Minibinder variants against an Archangiaceae tail terminator

The target is a tail terminator protein from Archangiaceae, or possibly one domain of it.

Target sequence: MSRLKDVELDVARLLEAAGLGTLADGLPTLYAGPYPPGAPDAFIACRFSGGEKPEKYLANAGTALHRCTVTVLVRAARGPDGYSEGSARARAAWEVLYDAHPPGYVRVDVEDGGPTHLGEDEAGRPRWSINVSIAYSSRS

Starting binder, 66 residues: SEEVRREVRKFRRDMRDAIQLALADFADILRDGGENAERLLREYGRRAAEFMLRIVERFLRALASR

Predicted complex (target, then binder):
């Protein structure tokens, strides 16, 4: 097993468990990592957005503390109903992550007081981001 | 200053993470350590203290370099 956790998938699974999308099926609405051009207008995607060099806690015992960031992107369909639904979904995602204590993690924190509205893409689809600060340990 | 505030936030995060990791390790030792629990608590306690001291020293060095 890798010392590195699949943090994109673990964050996505927290959101799926809360009913904010589905990772599986023919047209997923939740993505761990990149999303294809054919993705639905409304979705959530979780992307690893950076990590620090692991810090060895007990050098001879093989324990290390890993710190990284996952960016959660929420996109919605264009128009006022899409914006309203997307805004609510972004806030719901923030709340899930604010309260999250998944097993195997030292810390899962939201970095901001709510979703950050990013404006709209070229197709008029609104987007929000949530930056998630993560710590976990590995053992050899 | 913003640089000092950033260093303080990083220190708080780093110490919180170290404390939580230490507490998790101690709980595991108490649950699973059997007749070795006392020895393991002393060993892991020393290593946890060394780790936290490195965090403190790193923080003080960052402030002093200003």
């Amino acid at each position: 097993m890798s010392r590195l956790k699949d943090v994109e998938l673990d964050v996505a699974r927290l959101l799926e468990a809360a009913g904010l999308g589905t990772l599986a099926d023919g047209l997923p609405t939740l993505y761990a990592g990149p999303y294809p051009p054919g993705a639905p207008d409304a979705f959530i995607a979780c992307r690893f957005s950076g990590g620090e060099k692991p810090e060895k806690y007990l050098a001879n015992a093989g324990t290390a503390l890993h710190r990284c960031t996952v960016t959660v992107l929420v996109r919605a369909a264009r128009g006022p109903d899409g914006y309203s639904e997307g805004s609510a979904r972004a806030r719901a995602a923030w709340e899930v992550l604010y309260d999250a204590h998944p097993p195997g993690y030292v810390r899962v924190d939201v970095e901001d007081g709510g979703p950050t509205h990013l404006g709209e893409d070229e197709a008029g689809r609104p987007r929000w981001s949530i930056n998630v600060s993560i710590a976990y340990s590995s053992r050899s | 200053s913003e640089e000092v505030r950033r260093e303080v936030r990083k220190f708080r995060r780093d110490m919180r993470d170290a404390i939580q990791l230490a507490l998790a390790d101690f709980a595991d030792i108490l649950r699973d350590g059997g007749e070795n629990a006392e020895r393991l608590l002393r060993e892991y306690g020393r290593r946890a203290a060394e780790f936290m001291l490195r965090i403190v020293e790193r923080f003080l060095r960052a402030l002093a370099s200003r």

The site spans several strands and adjoining loops. It combines the target's hydrophobic Y57, L58, L65 and V106 with basic R67, R107 and R139 and acidic E52 and E55. Binder helix 1 faces the arginines, while helix 2 lies along the loop from E55 to L58. All structures are models, and the effect of each change on binding is computed rather than measured. Each variant is made from, and compared with, the best design so far, called the incumbent.

1. F51W enlarges a helix 2 ring that rests against the target's E55, Y57 and L65. The change is predicted to be neutral, and the starting design remains the incumbent. Tryptophan keeps those neighbours and adds a hydrogen bond to E55, while binder R54 loses its bond to the backbone of target K56. The gain and loss may cancel.

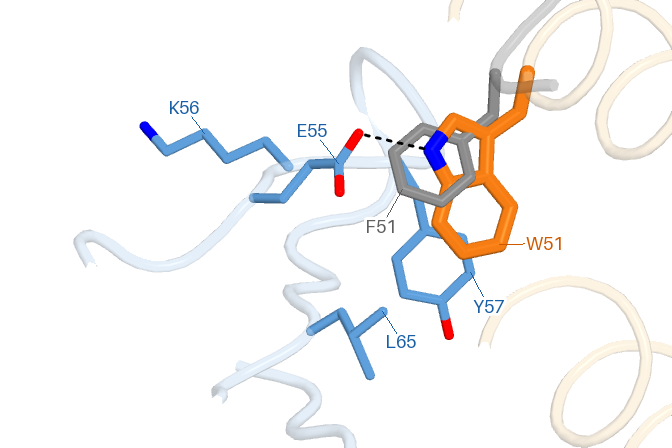
F51W beside target E55, K56, Y57 and L65, with the old side chain gray, the new one orange and target residues blue. Each close-up shows one of several predicted models, with close polar atoms joined by dashes; only those that persist from model to model count as bonds in the text.

2. D14Q and A22M both alter helix 1, where D14 forms a salt bridge with target R67 and A22 grazes target Y57. The variant is predicted to bind far worse and is dropped. It cannot be placed reliably on the target. Losing the charge that pairs with R67 is a plausible cause, though the bulkier methionine could contribute.

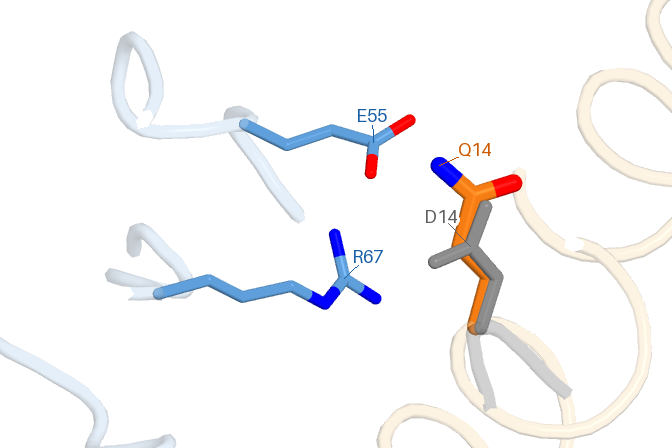
D14Q overlaid on the earlier design's pose, with target E55 and R67.

3. F51V and R54D replace the ring that meets target E55, Y57 and L65 and the arginine that bonds to the K56 backbone. The predicted effect is strongly negative, and neither is kept. No dependable model of the complex emerges. Valine may leave a gap, and aspartate cannot donate a hydrogen bond as arginine does and may repel E55, but these effects cannot be separated.

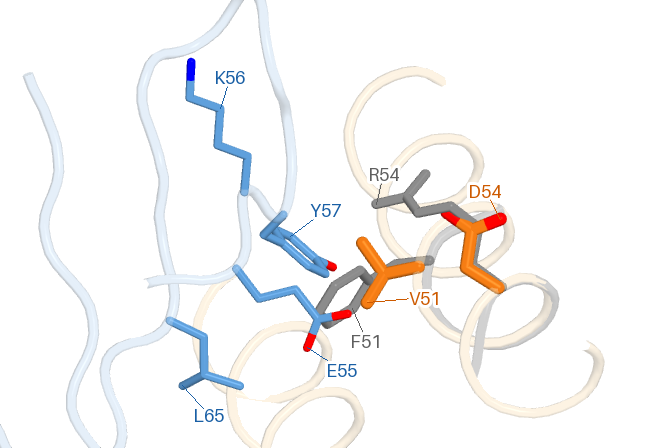
F51V and R54D overlaid on the earlier pose, with target E55, K56, Y57 and L65.

4. D14E lengthens the acid paired with target R67, and F51Y adds a hydroxyl to the ring beside target E55, Y57 and L65. Together they are predicted to impair binding severely, so the incumbent stands. The binding geometry is uncertain. Both changes are conservative, which suggests that at least one position is sensitive to small differences in reach or polarity.

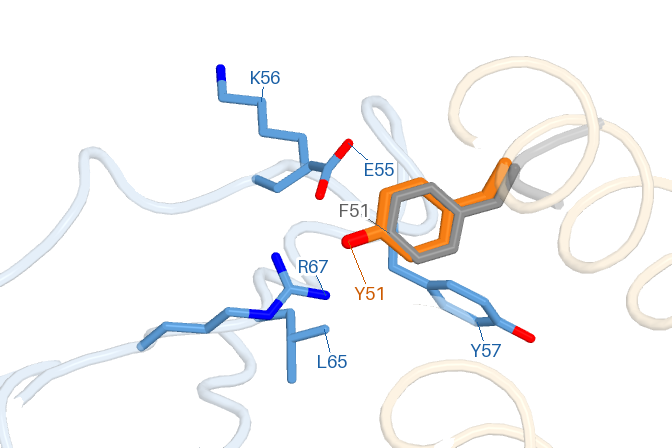
F51Y overlaid on the earlier pose, with target E55, K56, Y57, L65 and R67.

5. A24M extends a helix 1 residue that has no consistent contact with the target. The variant is predicted to bind far better and becomes the incumbent. Methionine lies against target G104, Y105 and V106, and binder Q20 and L21 now also meet V106. The long, flexible side chain probably covers nonpolar surface that alanine cannot reach, widening the interface.

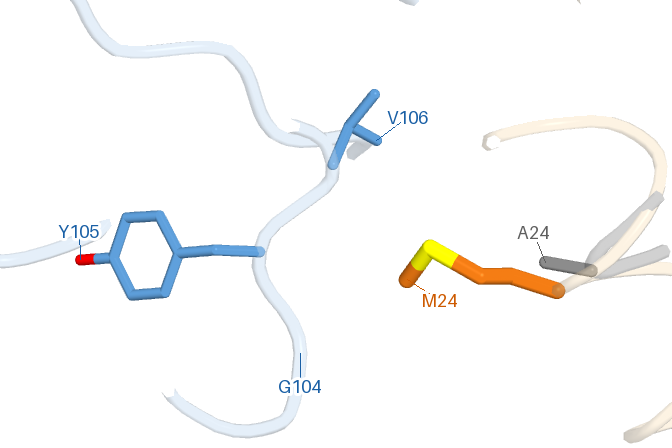
A24M with target G104, Y105 and V106.

6. A22F puts a ring at a helix 1 position that only brushes target Y57. Predicted binding is essentially unchanged, and alanine stays. Phenylalanine makes the same marginal contact, suggesting that this position is poorly oriented to turn extra bulk into packing.

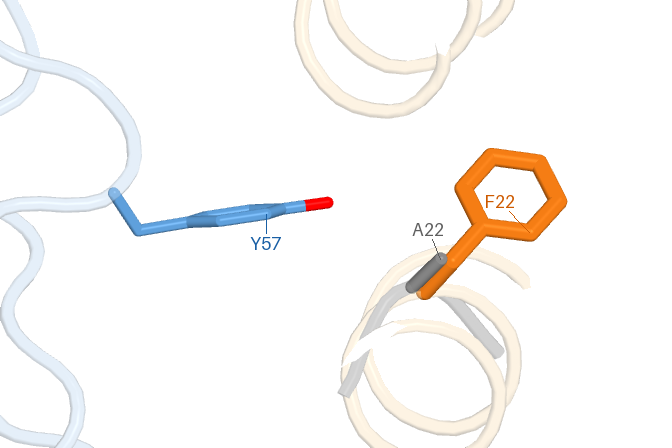
A22F with target Y57.

7. D17I replaces a helix 1 aspartate that forms salt bridges with target R67 and R107 and sits against V106 and R107. It is predicted to be highly deleterious and is discarded. The model gives no trustworthy placement. A nonpolar side chain here would likely crowd the arginines without balancing their charge.

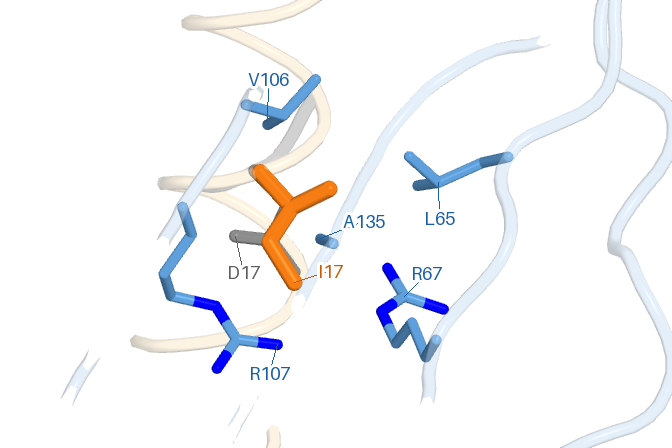
D17I overlaid on the earlier pose, with target L65, R67, V106, R107 and A135.

8. Y44R replaces a helix 2 tyrosine in light contact with target Y57 and L58. The change is predicted to improve binding and is carried forward with M24. Arginine hydrogen bonds to target T63, and packing against L58 passes from binder R47 to R54. The new bond may explain the gain, apparently outweighing any repulsion from the target's nearby R139.

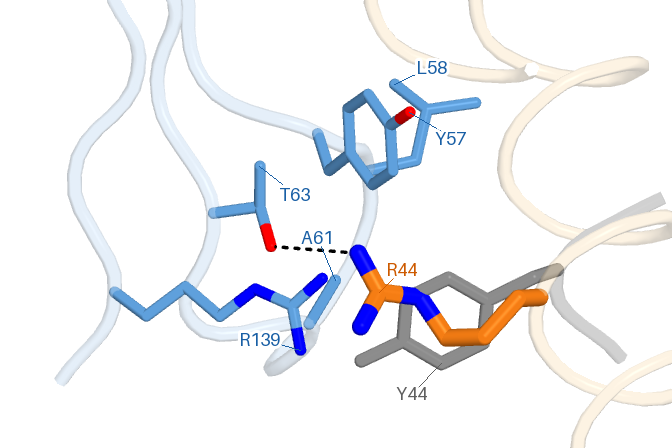
Y44R with target Y57, L58, A61, T63 and R139.

9. F51R puts a charged side chain in place of the ring, which now meets target E55, K56, Y57 and L65. The variant is predicted to bind much worse, so F51 stays. Its arrangement on the target is unresolved. Since tryptophan is tolerated, the position probably needs a broad hydrophobic face, which arginine lacks even if it could pair with E55.

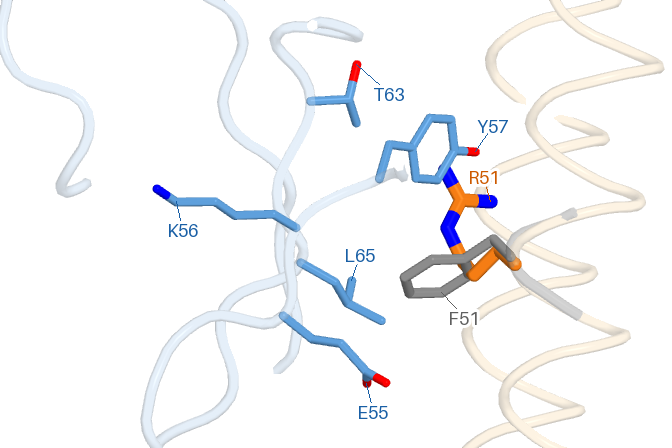
F51R overlaid on the earlier pose, with target E55, K56, Y57, T63 and L65.

10. E50L swaps a helix 2 glutamate lying against target L58 for a hydrophobic residue. The predicted effect is neutral, and the incumbent is retained. Leucine only skims L58, so its greater hydrophobicity seems to yield no extra packing.

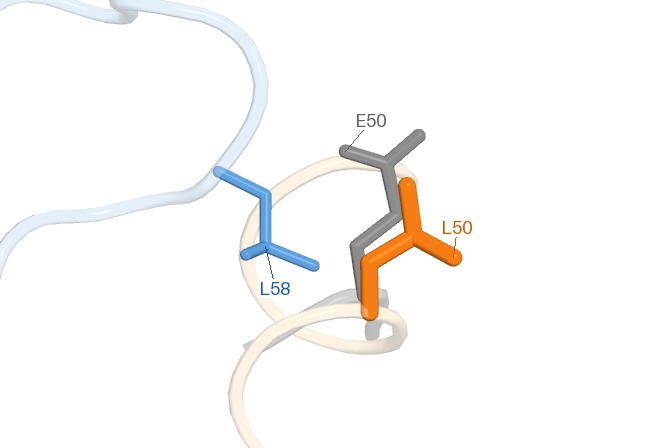
E50L with target L58.

11. D14E and R54K preserve charge at both positions. D14 pairs with target R67, while R54 bonds to the target's K56 backbone and leans on L58. The pair is predicted to be strongly deleterious and is set aside. E14 touches R67 without a salt bridge, K54 scarcely reaches K56, and binder R44 loses its bond to T63. Geometry therefore seems to matter as well as charge. D14E also occurs in variant 4, which makes it a suspect, although it is never tested alone.

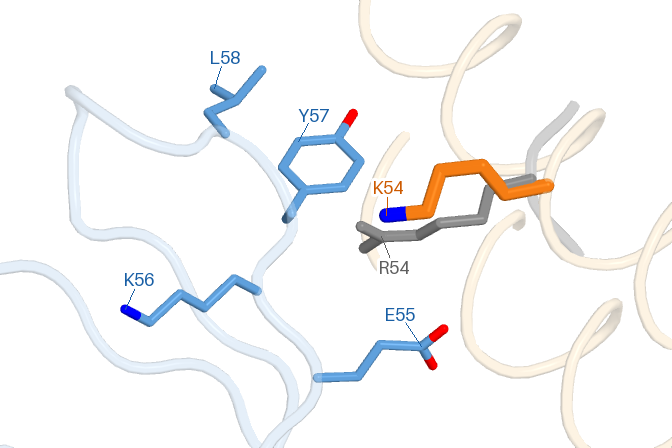
R54K with target E55, K56, Y57 and L58.

12. R16E reverses a helix 1 charge that pairs with target D109 but lies close to R107. Alongside it, R47L replaces a helix 2 arginine now resting on target Y57 and A61. The combination is predicted to be beneficial and becomes the incumbent. E16 has no persistent target contact, while L47 keeps Y57 and A61. Less repulsion from R107 and a more suitable side chain for nonpolar packing are both possible reasons, and neither change can be credited alone.

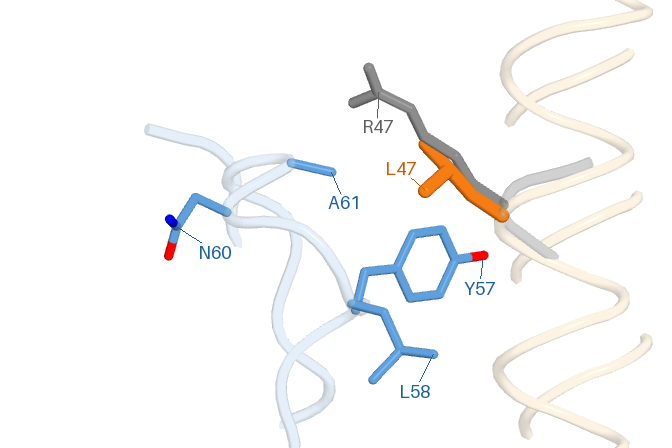
R47L with target Y57, L58, N60 and A61.

13. D17L substitutes leucine for the aspartate that bridges target R67 and R107 and touches V106. It is predicted to impair binding greatly and is not adopted. No reliable complex is obtained. Leucine resembles aspartate in shape and suits helices better than isoleucine does, so the missing carboxylate is the likelier problem in both variants.

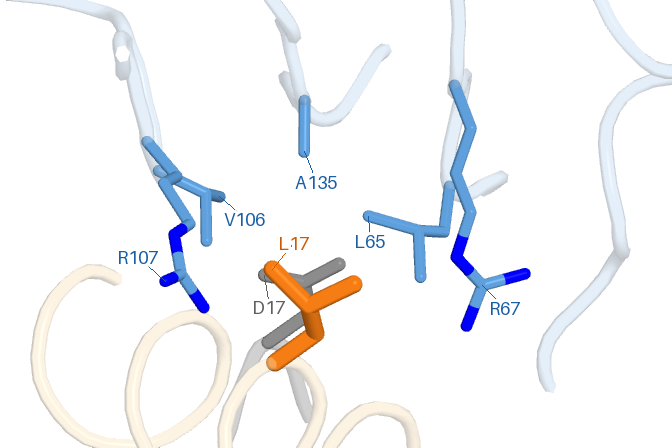
D17L with target L65, R67, V106, R107 and A135.

14. R58H changes a helix 2 arginine that forms a salt bridge with target E55. The predicted effect is negative, and R58 stays. Histidine makes no lasting contact, and the incumbent's salt bridge from binder R54 to E55 also disappears. A shorter, mostly uncharged side chain presumably cannot hold this acid as arginine does.

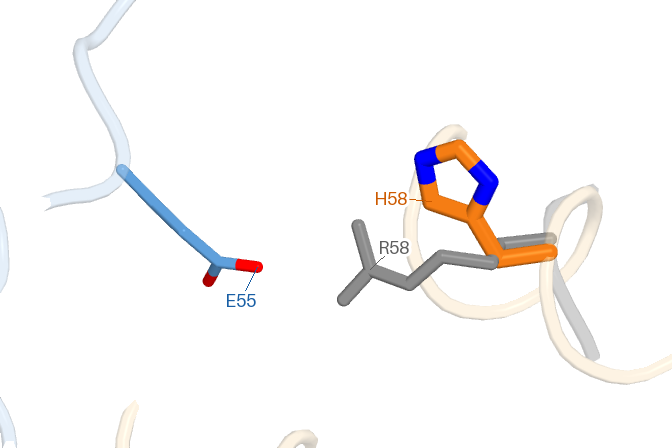
R58H with target E55.

15. L47P and E50N alter successive turns of helix 2, where L47 meets target Y57 and A61 and E50 meets L58. The variant is predicted to bind far worse and is dropped. Both new residues keep those contacts, and binder L21 gains one with V106. However, binder R44 loses its packing with Y57, F51 its packing with K56, and R54 its salt bridge with E55. Proline lacks a backbone amide hydrogen and may distort the helix, though asparagine is also a poor helix former.

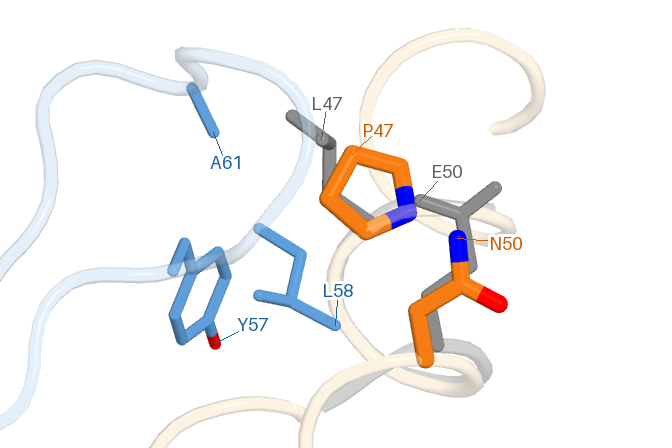
L47P and E50N with target Y57, L58 and A61.

16. R13E reverses a helix 1 charge that pairs with target E52, lies near R67 and rests against R107. With it, D17E lengthens the acid bridging those arginines. The predicted effect is strongly negative, leaving the incumbent in place. The new contacts cannot be assigned with confidence. Glutamate at 13 may repel E52, glutamate at 17 may be too long, or both.

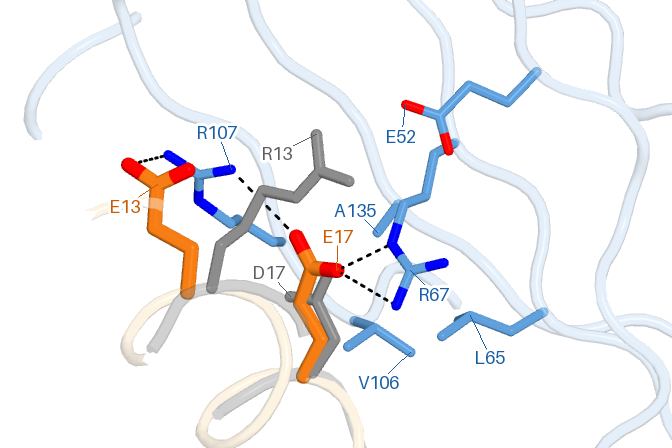
D17E and R13E with target E52, L65, R67, V106, R107 and A135.

17. R13D, on its own, places a short acid where arginine pairs with target E52 and sits close to R67 and R107. It is predicted to bind worse, so R13 is kept. Aspartate has no stable partner on the target, although binder L21 gains contact with L65. The arginine's salt bridge and packing appear to be worth more than relief from neighbouring positive charges.

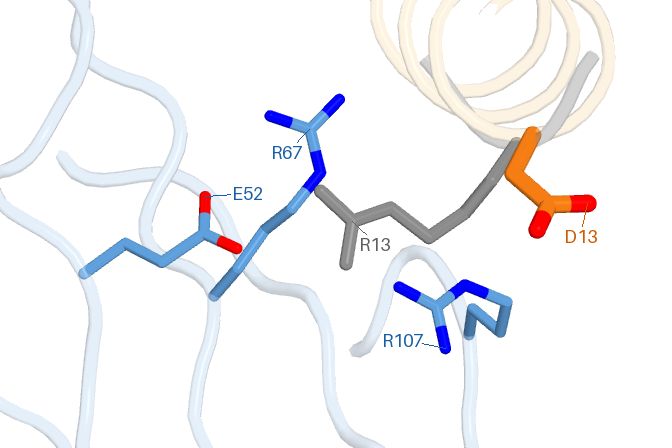
R13D with target E52, R67 and R107.

18. D17A trims the aspartate that contacts target R67, R107 and V106 to a methyl group. The change is predicted to be severely deleterious and is discarded. The binder's position is again poorly defined. Alanine is small and favors helices, so the result points to the lost salt bridges more than to crowding.

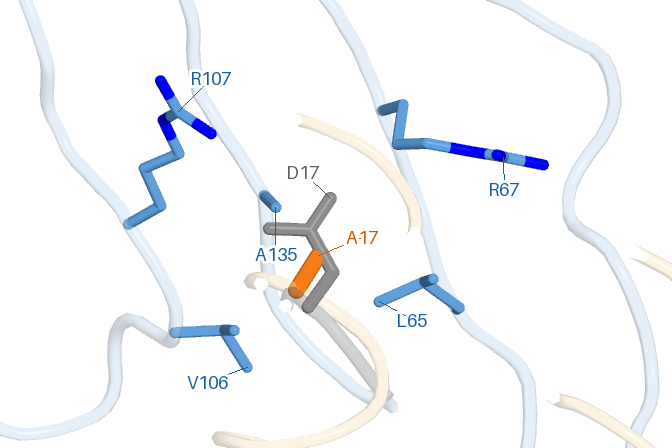
D17A with target L65, R67, V106, R107 and A135.

The best design overall is variant 12, which carries R16E, A24M, Y44R and R47L. It is predicted to bind far better than the starting design, and its interface is modelled with confidence.

Final binder: SEEVRREVRKFRRDMEDAIQLALMDFADILRDGGENAERLLRERGRLAAEFMLRIVERFLRALASR

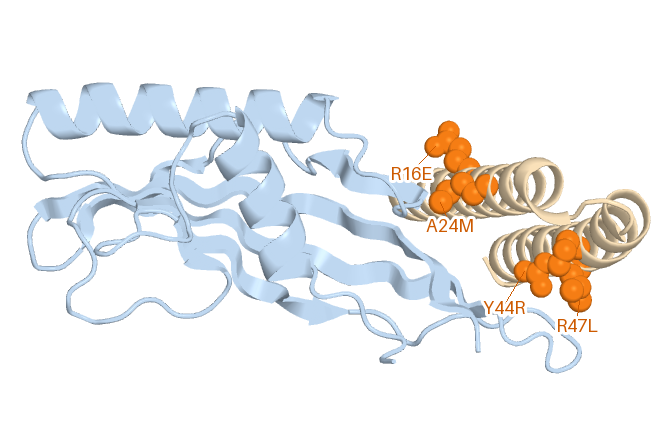
The final complex, with the target pale blue, the binder pale orange and side chains that differ from the start as orange spheres.

On binder helix 1, the predictions favor short acids facing the target's arginines. The clearest case is D17, between R67 and R107. D14 against R67 also appears important, though that evidence comes only from paired changes. They also favor methionine at 24, reaching target G104 to V106, and arginine at 13, reaching E52. Binder L21 meets Y57 and S137, and D25 pairs with R139, but neither is varied.

On helix 2, the predictions favor phenylalanine or tryptophan at 51 against target Y57 and L65, arginine at 44 for T63, and arginine at 58 for E55. Binder R54, which engages E55 and the K56 backbone, is probably worth keeping, and L47 with helix 1's E16 is supported as a pair. Phenylalanine at 22 and leucine at 50 bring no predicted gain. The predictions disfavor nonpolar residues at 17, arginine at 51, an acid at 13 and, less certainly, longer acids at 14 or 17 and proline within helix 2.